# Shaping a nanobody to a DUF1893 protein

A glycine, the residue with no side chain, sits where a helix gives way to a strand on this target, a DUF1893 domain-containing protein from Thermoplasmata.

Target: MFEGYRYMVVEEIIDELEQVKQYLDRHEVSIVAMKNGQIIGSENGKGLSSFLKLIDEHKGDLLDCIIGVRILGKAFGFLCRYVNAKAVYATKGTKKAISTLIVGGIQSQVSDIVEPVYVSTHDEICPYERLMDKINDPVEAYNMLCESFISAE

Starting nanobody: QVQLQESGGGLVQPGGSLRLSCAASGRIPSRNEMSWFRQAPGKEREFVAVANEDGGSTFYADSVQGRFTVSRDDAKNTVYLQMNSLKPEDTAVYYCAIIQQFEPNLFLFYWGQGTQVTVSS

Co-folded model of the target and the binder:
């Protein structure tokens, strides 16, 4: 019976989202990844560079992880889809970011819905939010962001 | 607890048709959106179609618009996906899902086990 329910373990997702939220509340990190009830990585930098660093450090280990982040914009949403995250917790997030996650089949909990201008003024790589409006492909989003950081060197 | 079981997958030639079904049982939310997603090997899971609880509103991914039709039989708690003009690109495991928003801003998915669709000559 329970083997047929592996896709239906909603209580476990709620518990995992709460664990990620509590980790963010107790630690000075901007992004955290959890898998199988254990924290597998975190970064304390700001903006999208922290997520890109996490992806580079963990590569395929982020599959089916729970991501916790302070500010969830559309670009973060695409990166969550790029790594095939299972669920995302965010302290603040936009409706567009939530929609981006829903289209990717990613479960989400956002404590405060904010307007897109909030993300643009509180994210150190705020120029990318407008560019994401023209993108529907998470691989394209990842490649564009990676090229931006390489160029900035 | 909600249980979702897909059926109707199989092997079909390009240009062919298939009809998928997904029966929901258990504690089905009284207001729900029944949807279809698919995942090809090595790719992200992607949205295909959704049917709202009112039986009138549907929405489709651009890649399937005009070829796929989603519908519901609320008496049977079943959602269907009629797939016409199938292409090799449609090859994937197709998942049924119920999407439900909980308070406040919690979006959860109840997933089925998936059914394989293979479009190949």
């Amino acid at each position: 019976m329970f083997e047929g329910y592996r896709y239906m373990v909603v209580e476990e997702i709620i518990d995992e989202l709460e664990q990620v939220k509590q980790y963010l509340d107790r630690h000075e990190v901007s992004i955290v990844a959890m898998k199988n009830g254990q924290i597998i990585g975190s970064e304390n930098g700001k903006g999208l560079s922290s997520f890109l660093k996490l992806i580079d450090e963990h590569k395929g280990d982020l599959l089916d992880c729970i991501i916790g982040v302070r500010i969830l914009g559309k670009a973060f949403g695409f990166l969550c889809r790029y790594v095939n995250a299972k669920a995302v917790y965010a302290t603040k997030g936009t409706k567009k970011a939530i929609s981006t996650l829903i289209v990717g089949g990613i479960q989400s909990q956002v404590s405060d819905i904010v307007e897109p201008v909030y993300v643009s003024t509180h994210d150190e790589i705020c120029p990318y939010e407008r560019l994401m409006d023209k993108i529907n492909d998470p691989v394209e989003a990842y490649n564009m962001l990676c090229e931006s950081f390489i160029s900035a060197e | 607890q909600v249980q979702l079981q897909e059926s109707g997958g199989g092997l079909v030639q390009p240009g062919g048709s298939l009809r998928l079904s997904c029966a929901a049982s258990g504690r089905i939310p009284s207001r729900n959106e029944m949807s279809w997603f698919r995942q090809a090997p090595g790719k992200e899971r992607e949205f295909v179609a959704v049917a709202n609880e009112d039986g009138g509103s549907t929405f489709y991914a651009d890649s399937v618009q005009g070829r796929f039709t989603v519908s519901r039989d609320d008496a049977k708690n079943t959602v269907y996906l009629q797939m016409n003009s199938l292409k090799p690109e449609d090859t994937a495991v197709y998942y049924c899902a119920i999407i439900q928003q909980f308070e406040p801003n919690l979006f959860l998915f109840y997933w089925g086990q998936g059914t394989q669709v293979t479009v190949s000559s």

Every structure and binding outcome here is computed, and none is measured. Numbering is sequential along each chain, and all replacements are in the binder.

Initially, the binder's CDR3 loop runs along target strand Gln107 to Val110, while framework residues Phe37 and Phe47 cover target Gly105 and Val103, respectively. Each variant is built on and compared with the running best, at first the starting nanobody.

## Variant 1

In CDR3, Asn105 hydrogen-bonds to target Val110 and touches target Ile113, while Leu106 contacts target Gln109. What do p.Asn105Arg and p.Leu106Ile do?

Result: Predicted affinity falls sharply, and no reliable pose emerges. Added charge or branching near the backbone may disturb strand pairing.

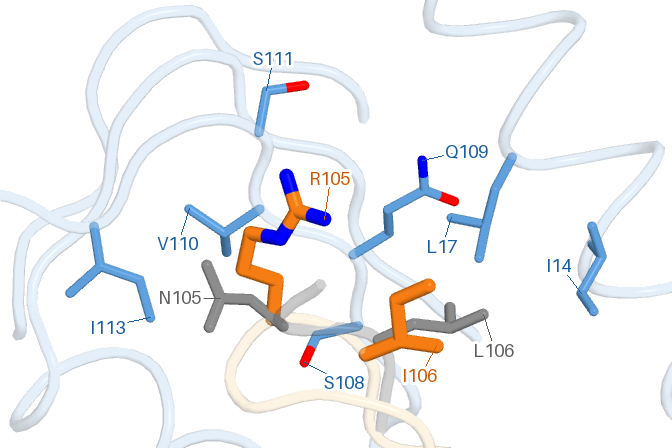
p.Asn105Arg and p.Leu106Ile near target Gln109, Val110 and Ile113, with old side chains gray, new ones orange and target residues blue. Throughout, dashed lines are the polar contacts of just the one model drawn; only those that persist from model to model count as bonds in the text.

## Variant 2

CDR3's Leu108 touches target Val10, Ile14 and Gln107; Phe109 covers target Ile102 and Gly105 to Gln107; Tyr110 meets target Val10. How do p.Leu108Glu, p.Phe109Val and p.Tyr110Phe fare?

Result: They are computed to be strongly unfavorable, leaving placement uncertain. Glutamate probably suits this nonpolar patch poorly, and valine offers less cover.

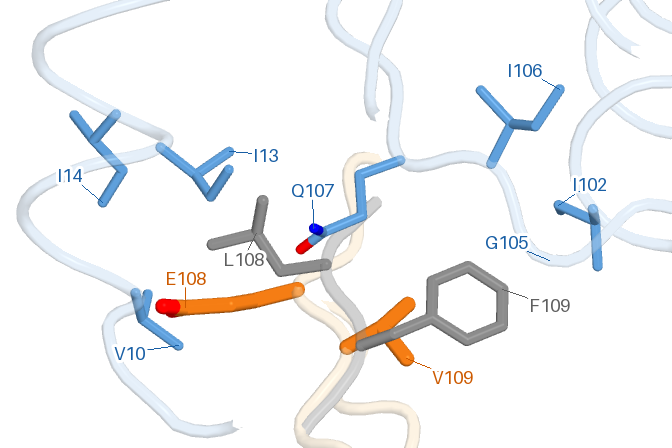
p.Phe109Val and p.Leu108Glu on the earlier pose, near target Ile14 and Gly105.

## Variant 3

CDR3's Phe107 rests on target Ile98 and Ile102, between Asn105 and Phe109 along the strand. What follows from p.Asn105Gly, p.Phe107Tyr and p.Phe109Glu?

Result: The predicted effect is strongly negative, with no dependable pose. Burying charge against target Gly105 is a plausible cause, though not isolated.

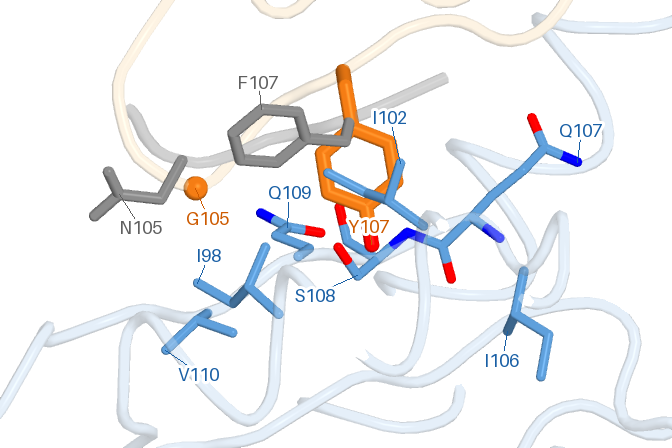
p.Asn105Gly and p.Phe107Tyr on the earlier pose, near target Ile98 and Val110.

## Variant 4

Asn105 and Phe109 bond to target Val110 and Gln107, respectively. What about p.Asn105Tyr with p.Phe109Tyr?

Result: Predicted affinity falls and the pose shifts. Both keep their backbone bonds, but Tyr109 trades packing on target Ile102 for a hydrogen bond to its backbone, possibly a poor exchange.

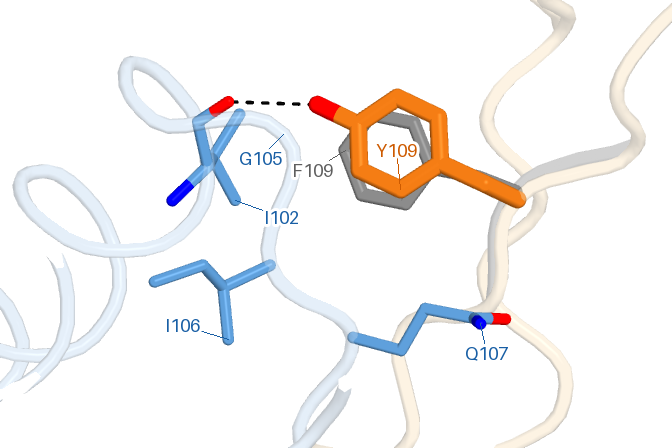
p.Phe109Tyr beside target Ile102 and Gly105.

## Variant 5

Arg31 and Asn32 (CDR1) and Asn52 (CDR2) lack steady contacts, whereas Asn105 touches target Val110 and Ile113. How do p.Arg31Asn, p.Asn32Ala, p.Asn52Gly and p.Asn105Phe compare?

Result: The set is predicted to be harmless, but is not kept. Phe105 retains the packing and backbone pairing, suggesting that asparagine's extra hydrogen bond is dispensable.

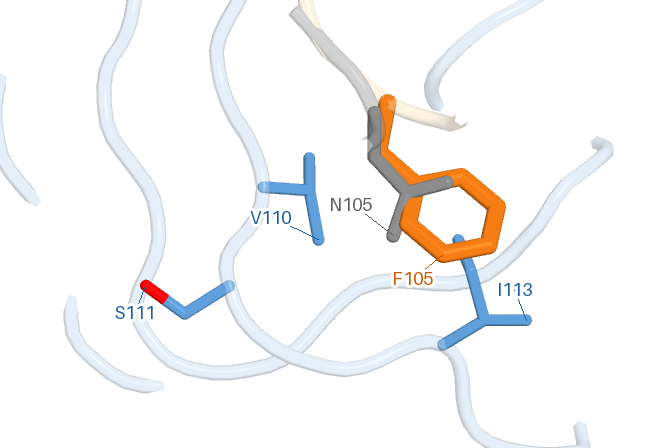
p.Asn105Phe beside target Val110 and Ile113.

## Variant 6

Glu33 (CDR1) and Asn52 make no steady contact; Asn105 and Leu106 meet target Val110 and Gln109, respectively. What do p.Glu33Ser, p.Asn52Phe, p.Asn105Phe and p.Leu106Met bring?

Result: Predicted affinity rises, making this the running best. The pose shifts, but Phe105 and Met106 keep the same partners and the others gain none, so contacts leave the improvement unexplained.

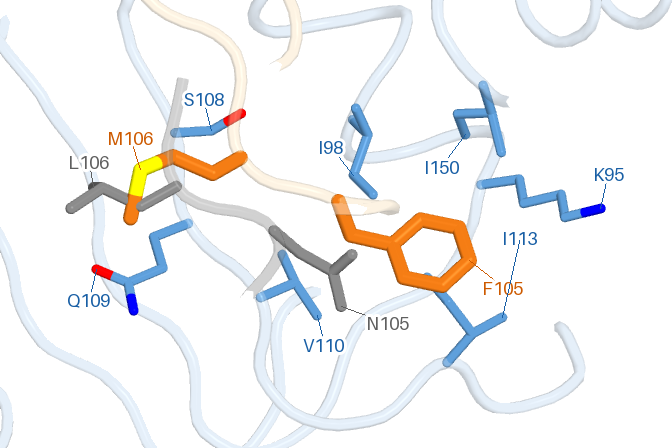
p.Asn105Phe and p.Leu106Met near target Gln109, Val110 and Ile113.

## Variant 7

Ser33 and Phe52 lack steady contacts, CDR3's Ile99 grazes target Ile102, and Leu108 touches target Ile14 and Gln107. How do p.Ser33Phe, p.Phe52Tyr, p.Ile99Phe and p.Leu108Tyr fare?

Result: They are predicted to be very harmful, and no convincing complex forms. The larger side chains may crowd the interface.

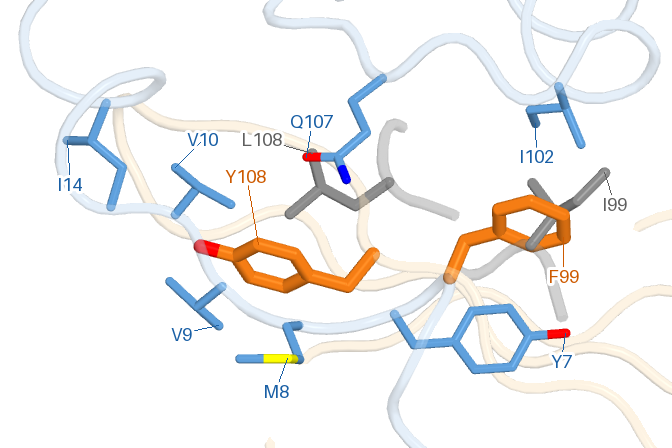
p.Leu108Tyr and p.Ile99Phe near target Val10, Ile14 and Ile102.

## Variant 8

CDR3's Pro104 has no steady partner, while Phe109 covers target Gly105 and its neighbors. What follows from p.Pro104Glu and p.Phe109Met?

Result: The predicted effect is negative. Glu104 only brushes target Ile113, Met109 loses target Ile102 and Ile106, and Phe107 slips off target Ile102. A flat ring may fit better at binder position 109, though losing proline could also loosen the loop.

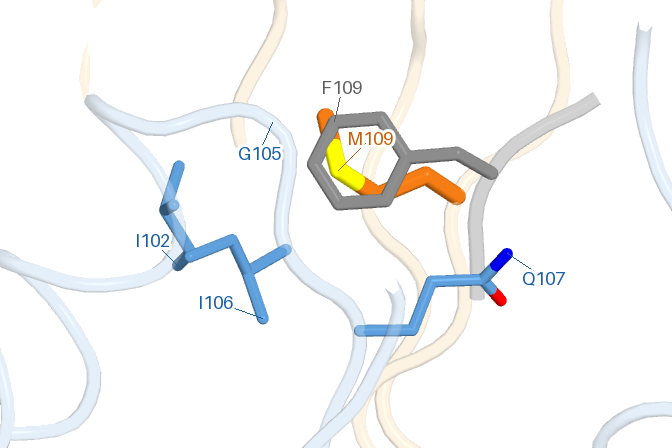
p.Phe109Met beside target Gly105 and Gln107.

## Variant 9

Phe52 lacks steady contact, Ile99 grazes target Ile102, Phe105 touches target Val110 and Ile113, and Phe107 covers target Ile98 and Ile102. What about p.Phe52Ser, p.Ile99Ala, p.Phe105Gly and p.Phe107Tyr?

Result: Predicted affinity holds about level, and the running best stands. Tyr107 keeps its predecessor's contacts. Gly105 in the binder loses packing but still bonds to target Val110, suggesting that backbone matters most there.

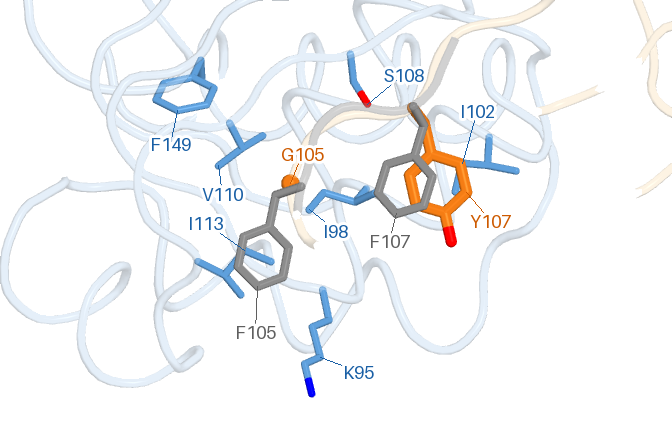
p.Phe107Tyr and p.Phe105Gly near target Ile98, Ile102 and Val110.

## Variant 10

Leu108 touches target Ile14 and Gln107, and Tyr110 touches target Val10. What do p.Leu108Arg and p.Tyr110Ser do?

Result: The pair is computed to be highly unfavorable, with no settled pose. Charged and small polar side chains probably cover this hydrophobic helix face poorly.

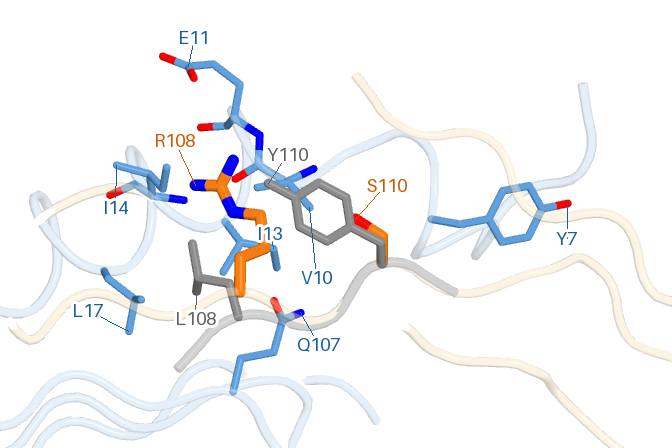
p.Leu108Arg and p.Tyr110Ser on the earlier pose, near target Val10 and Ile14.

## Variant 11

Phe105 lies on target Val110 and Ile113, and Phe109 over target Gly105. How do p.Phe105Tyr and p.Phe109Trp compare?

Result: Predicted affinity falls. Tyr105 additionally reaches target Ile98, while Trp109 loses target Ile106. Tryptophan may be oversized, but variant 4 also carried Tyr105, so either replacement could be responsible.

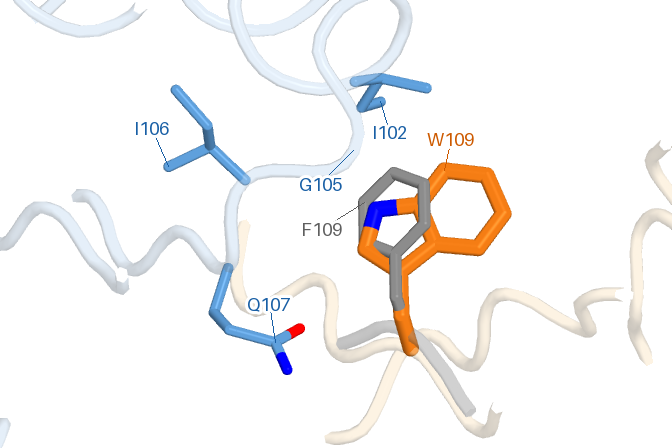
p.Phe109Trp beside target Gly105 and Ile106.

## Variant 12

Phe52 has no steady partner, and Phe105 contacts target Val110 and Ile113. What follows from p.Phe52Arg and p.Phe105Gly?

Result: The predicted effect is roughly neutral, and neither is kept. Arg52 finds no partner, and the glycine preserves the bond to target Val110, again suggesting that the ring is optional.

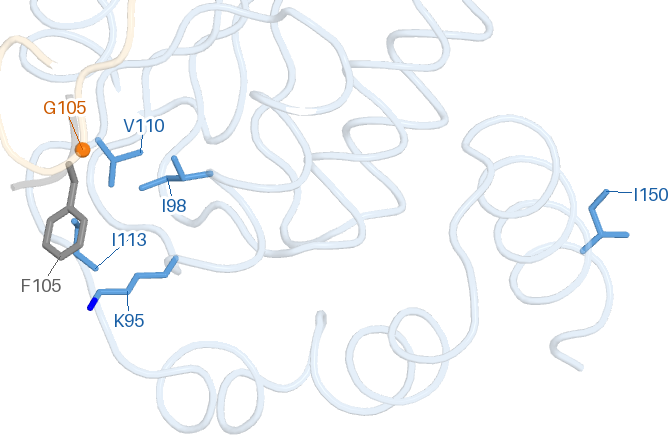
p.Phe105Gly near target Val110 and Ile113.

## Variant 13

CDR3's Glu103 lacks steady contact, while Phe107 covers target Ile98 and Ile102 and bonds to target Ser108. How do p.Glu103Arg and p.Phe107Tyr fare?

Result: They are predicted to be helpful and join the running best. Tyr107 keeps those contacts, Arg103 brushes target Gln109, and Met106 gains target Ile14. The charge reversal may suit this acid-rich target, but neither replacement is tested alone.

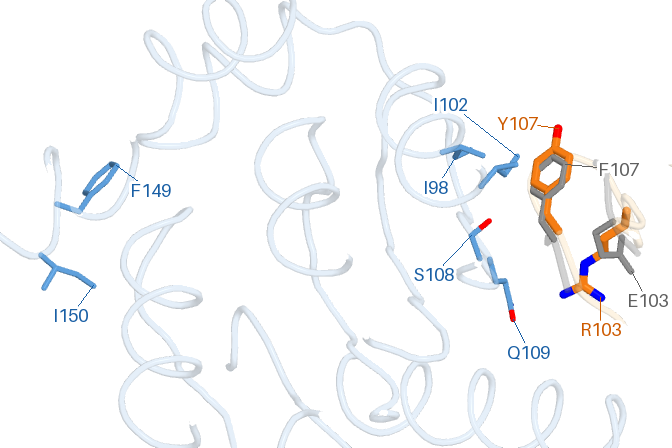
p.Phe107Tyr and p.Glu103Arg near target Ile98, Ile102 and Gln109.

## Variant 14

Met106 touches target Ile14 and Gln109, Tyr107 target Ile98 and Ile102, and Tyr110 target Val10. What about p.Met106Thr, p.Tyr107Leu and p.Tyr110Gln?

Result: Predicted affinity falls steeply, and the binder cannot be placed reliably. Smaller side chains probably leave both target helices poorly covered.

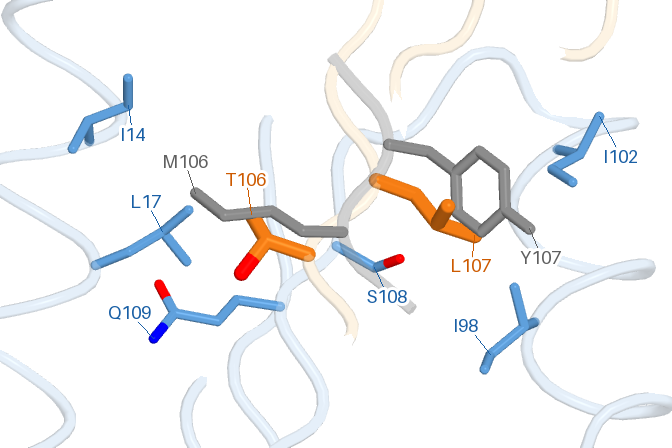
p.Tyr107Leu and p.Met106Thr near target Ile14, Ile98 and Ile102.

## Variant 15

Arg103 brushes target Gln109, Phe105 contacts target Ile98, Val110 and Ile113, and Met106 meets target Ile14 and Gln109. What do p.Arg103Gly, p.Phe105Ser and p.Met106Trp do?

Result: The predicted effect is strongly negative. Trp106 adds target Leu17, but Ser105 keeps only its backbone bond, Tyr107 leaves target Ile102, and framework Glu44 loses its salt bridge to target Arg81. Since glycine was tolerated at binder position 105, tryptophan's bulk or losing Arg103 seems the likelier cause.

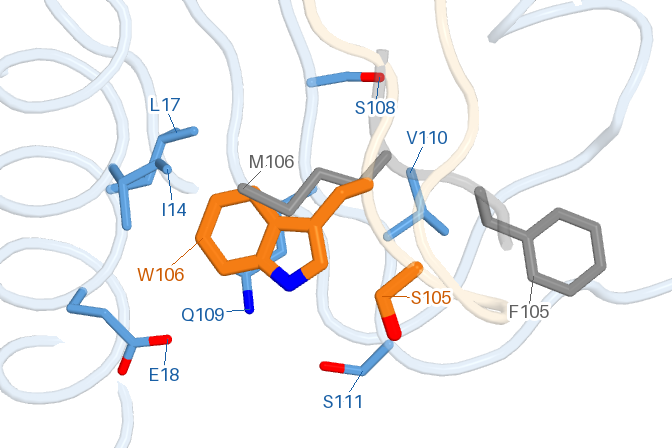
p.Met106Trp and p.Phe105Ser near target Ile14, Leu17 and Val110.

## Variant 16

Pro29 (CDR1), Glu53 (CDR2) and Gln101 (CDR3) all lack steady contacts. What follows from p.Pro29Ser, p.Glu53Trp and p.Gln101Glu?

Result: The set is computed to be favorable and becomes the running best. None makes steady contact, but the pose shifts: Phe52 gains target Ser99 and Ile102, and Phe59 gains target Val103, while the Glu44 salt bridge disappears. CDR2 packing may help, although variant 15 gained similar contacts.

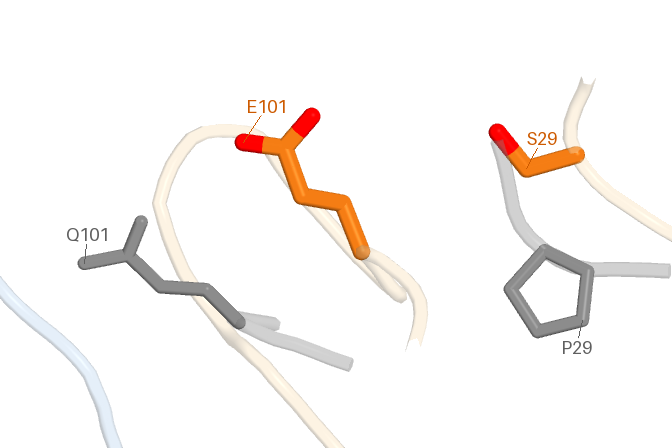
p.Pro29Ser and p.Gln101Glu, with the old binder laid onto the new pose and no target residue close enough to draw.

## Variant 17

Arg31 and CDR3's Gln100 lack steady contacts, while CDR3's Phe102 touches target Ile14. How do p.Arg31Asn, p.Gln100Asp and p.Phe102Val compare?

Result: Predicted affinity rises, and all are carried forward. None makes steady contact, but Leu108 now reaches target Ile13. Removing the ring may let the loop settle, though the contacts explain little.

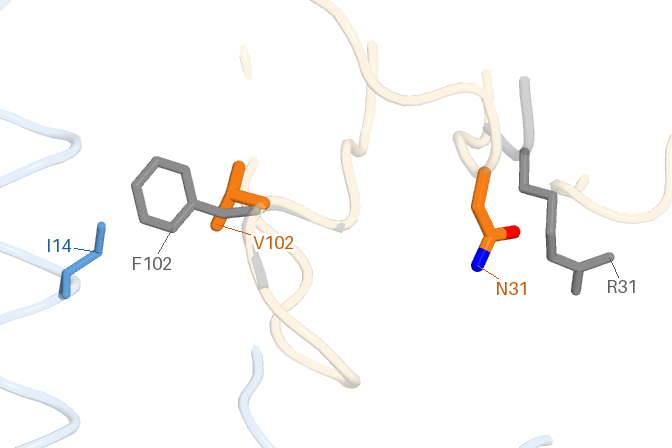
p.Phe102Val and p.Arg31Asn, with target Ile14.

## Variant 18

Ile99 touches target Ile102, Met106 target Ile14 and Gln109, Phe109 the patch around target Gly105, and Tyr110 target Val10. What about p.Ile99Arg, p.Met106Thr, p.Phe109Gln and p.Tyr110Ile?

Result: They are predicted to be severely harmful, leaving no credible pose. Polar side chains probably undermine the hydrophobic center of the interface.

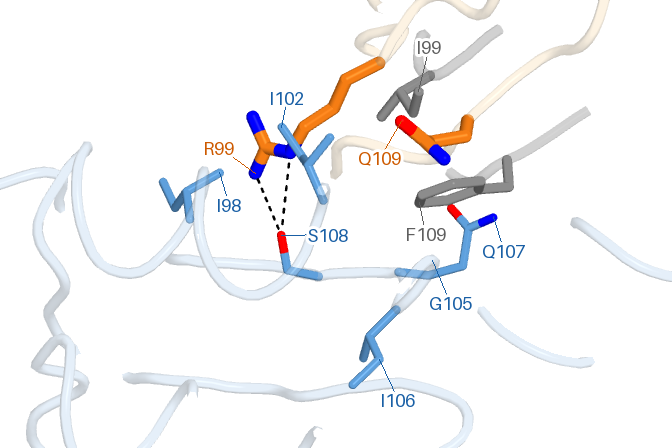
p.Phe109Gln and p.Ile99Arg near target Ile102 and Gly105.

## What the predictions favor

The overall best is variant 17, which includes the replacements from variants 6, 13 and 16. Its predicted affinity is far above the start's, and its interface is confidently modelled.

Final nanobody: QVQLQESGGGLVQPGGSLRLSCAASGRISSNNSMSWFRQAPGKEREFVAVAFWDGGSTFYADSVQGRFTVSRDDAKNTVYLQMNSLKPEDTAVYYCAIIDEVRPFMYLFYWGQGTQVTVSS

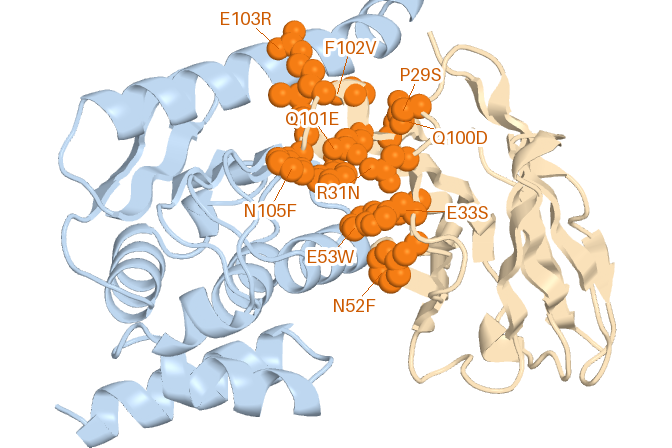
The final complex, with target pale blue, binder pale orange and side chains that differ from the start as orange spheres.

The predictions favor a CDR3 whose positions 105, 107 and 109 hydrogen-bond along the target strand at Val110, Ser108 and Gln107. Binder position 105 accepts phenylalanine or glycine, while 107 suits phenylalanine or tyrosine against target Ile98. Phe109 fits over target Gly105, with Met106, Leu108 and Tyr110 covering the helix bearing target Val10, Ile13 and Ile14. In the final model, CDR2's Phe52, Trp53 and Phe59 add aromatic cover across target Ile98 to Val103.

Every variant that replaces binder Leu108, Phe109 or Tyr110 is predicted to bind less well, although always alongside other replacements. The predictions therefore favor keeping these residues, avoiding charged or small polar side chains across binder positions 106 to 110, and being wary of extra bulk at 106, 108 and 109.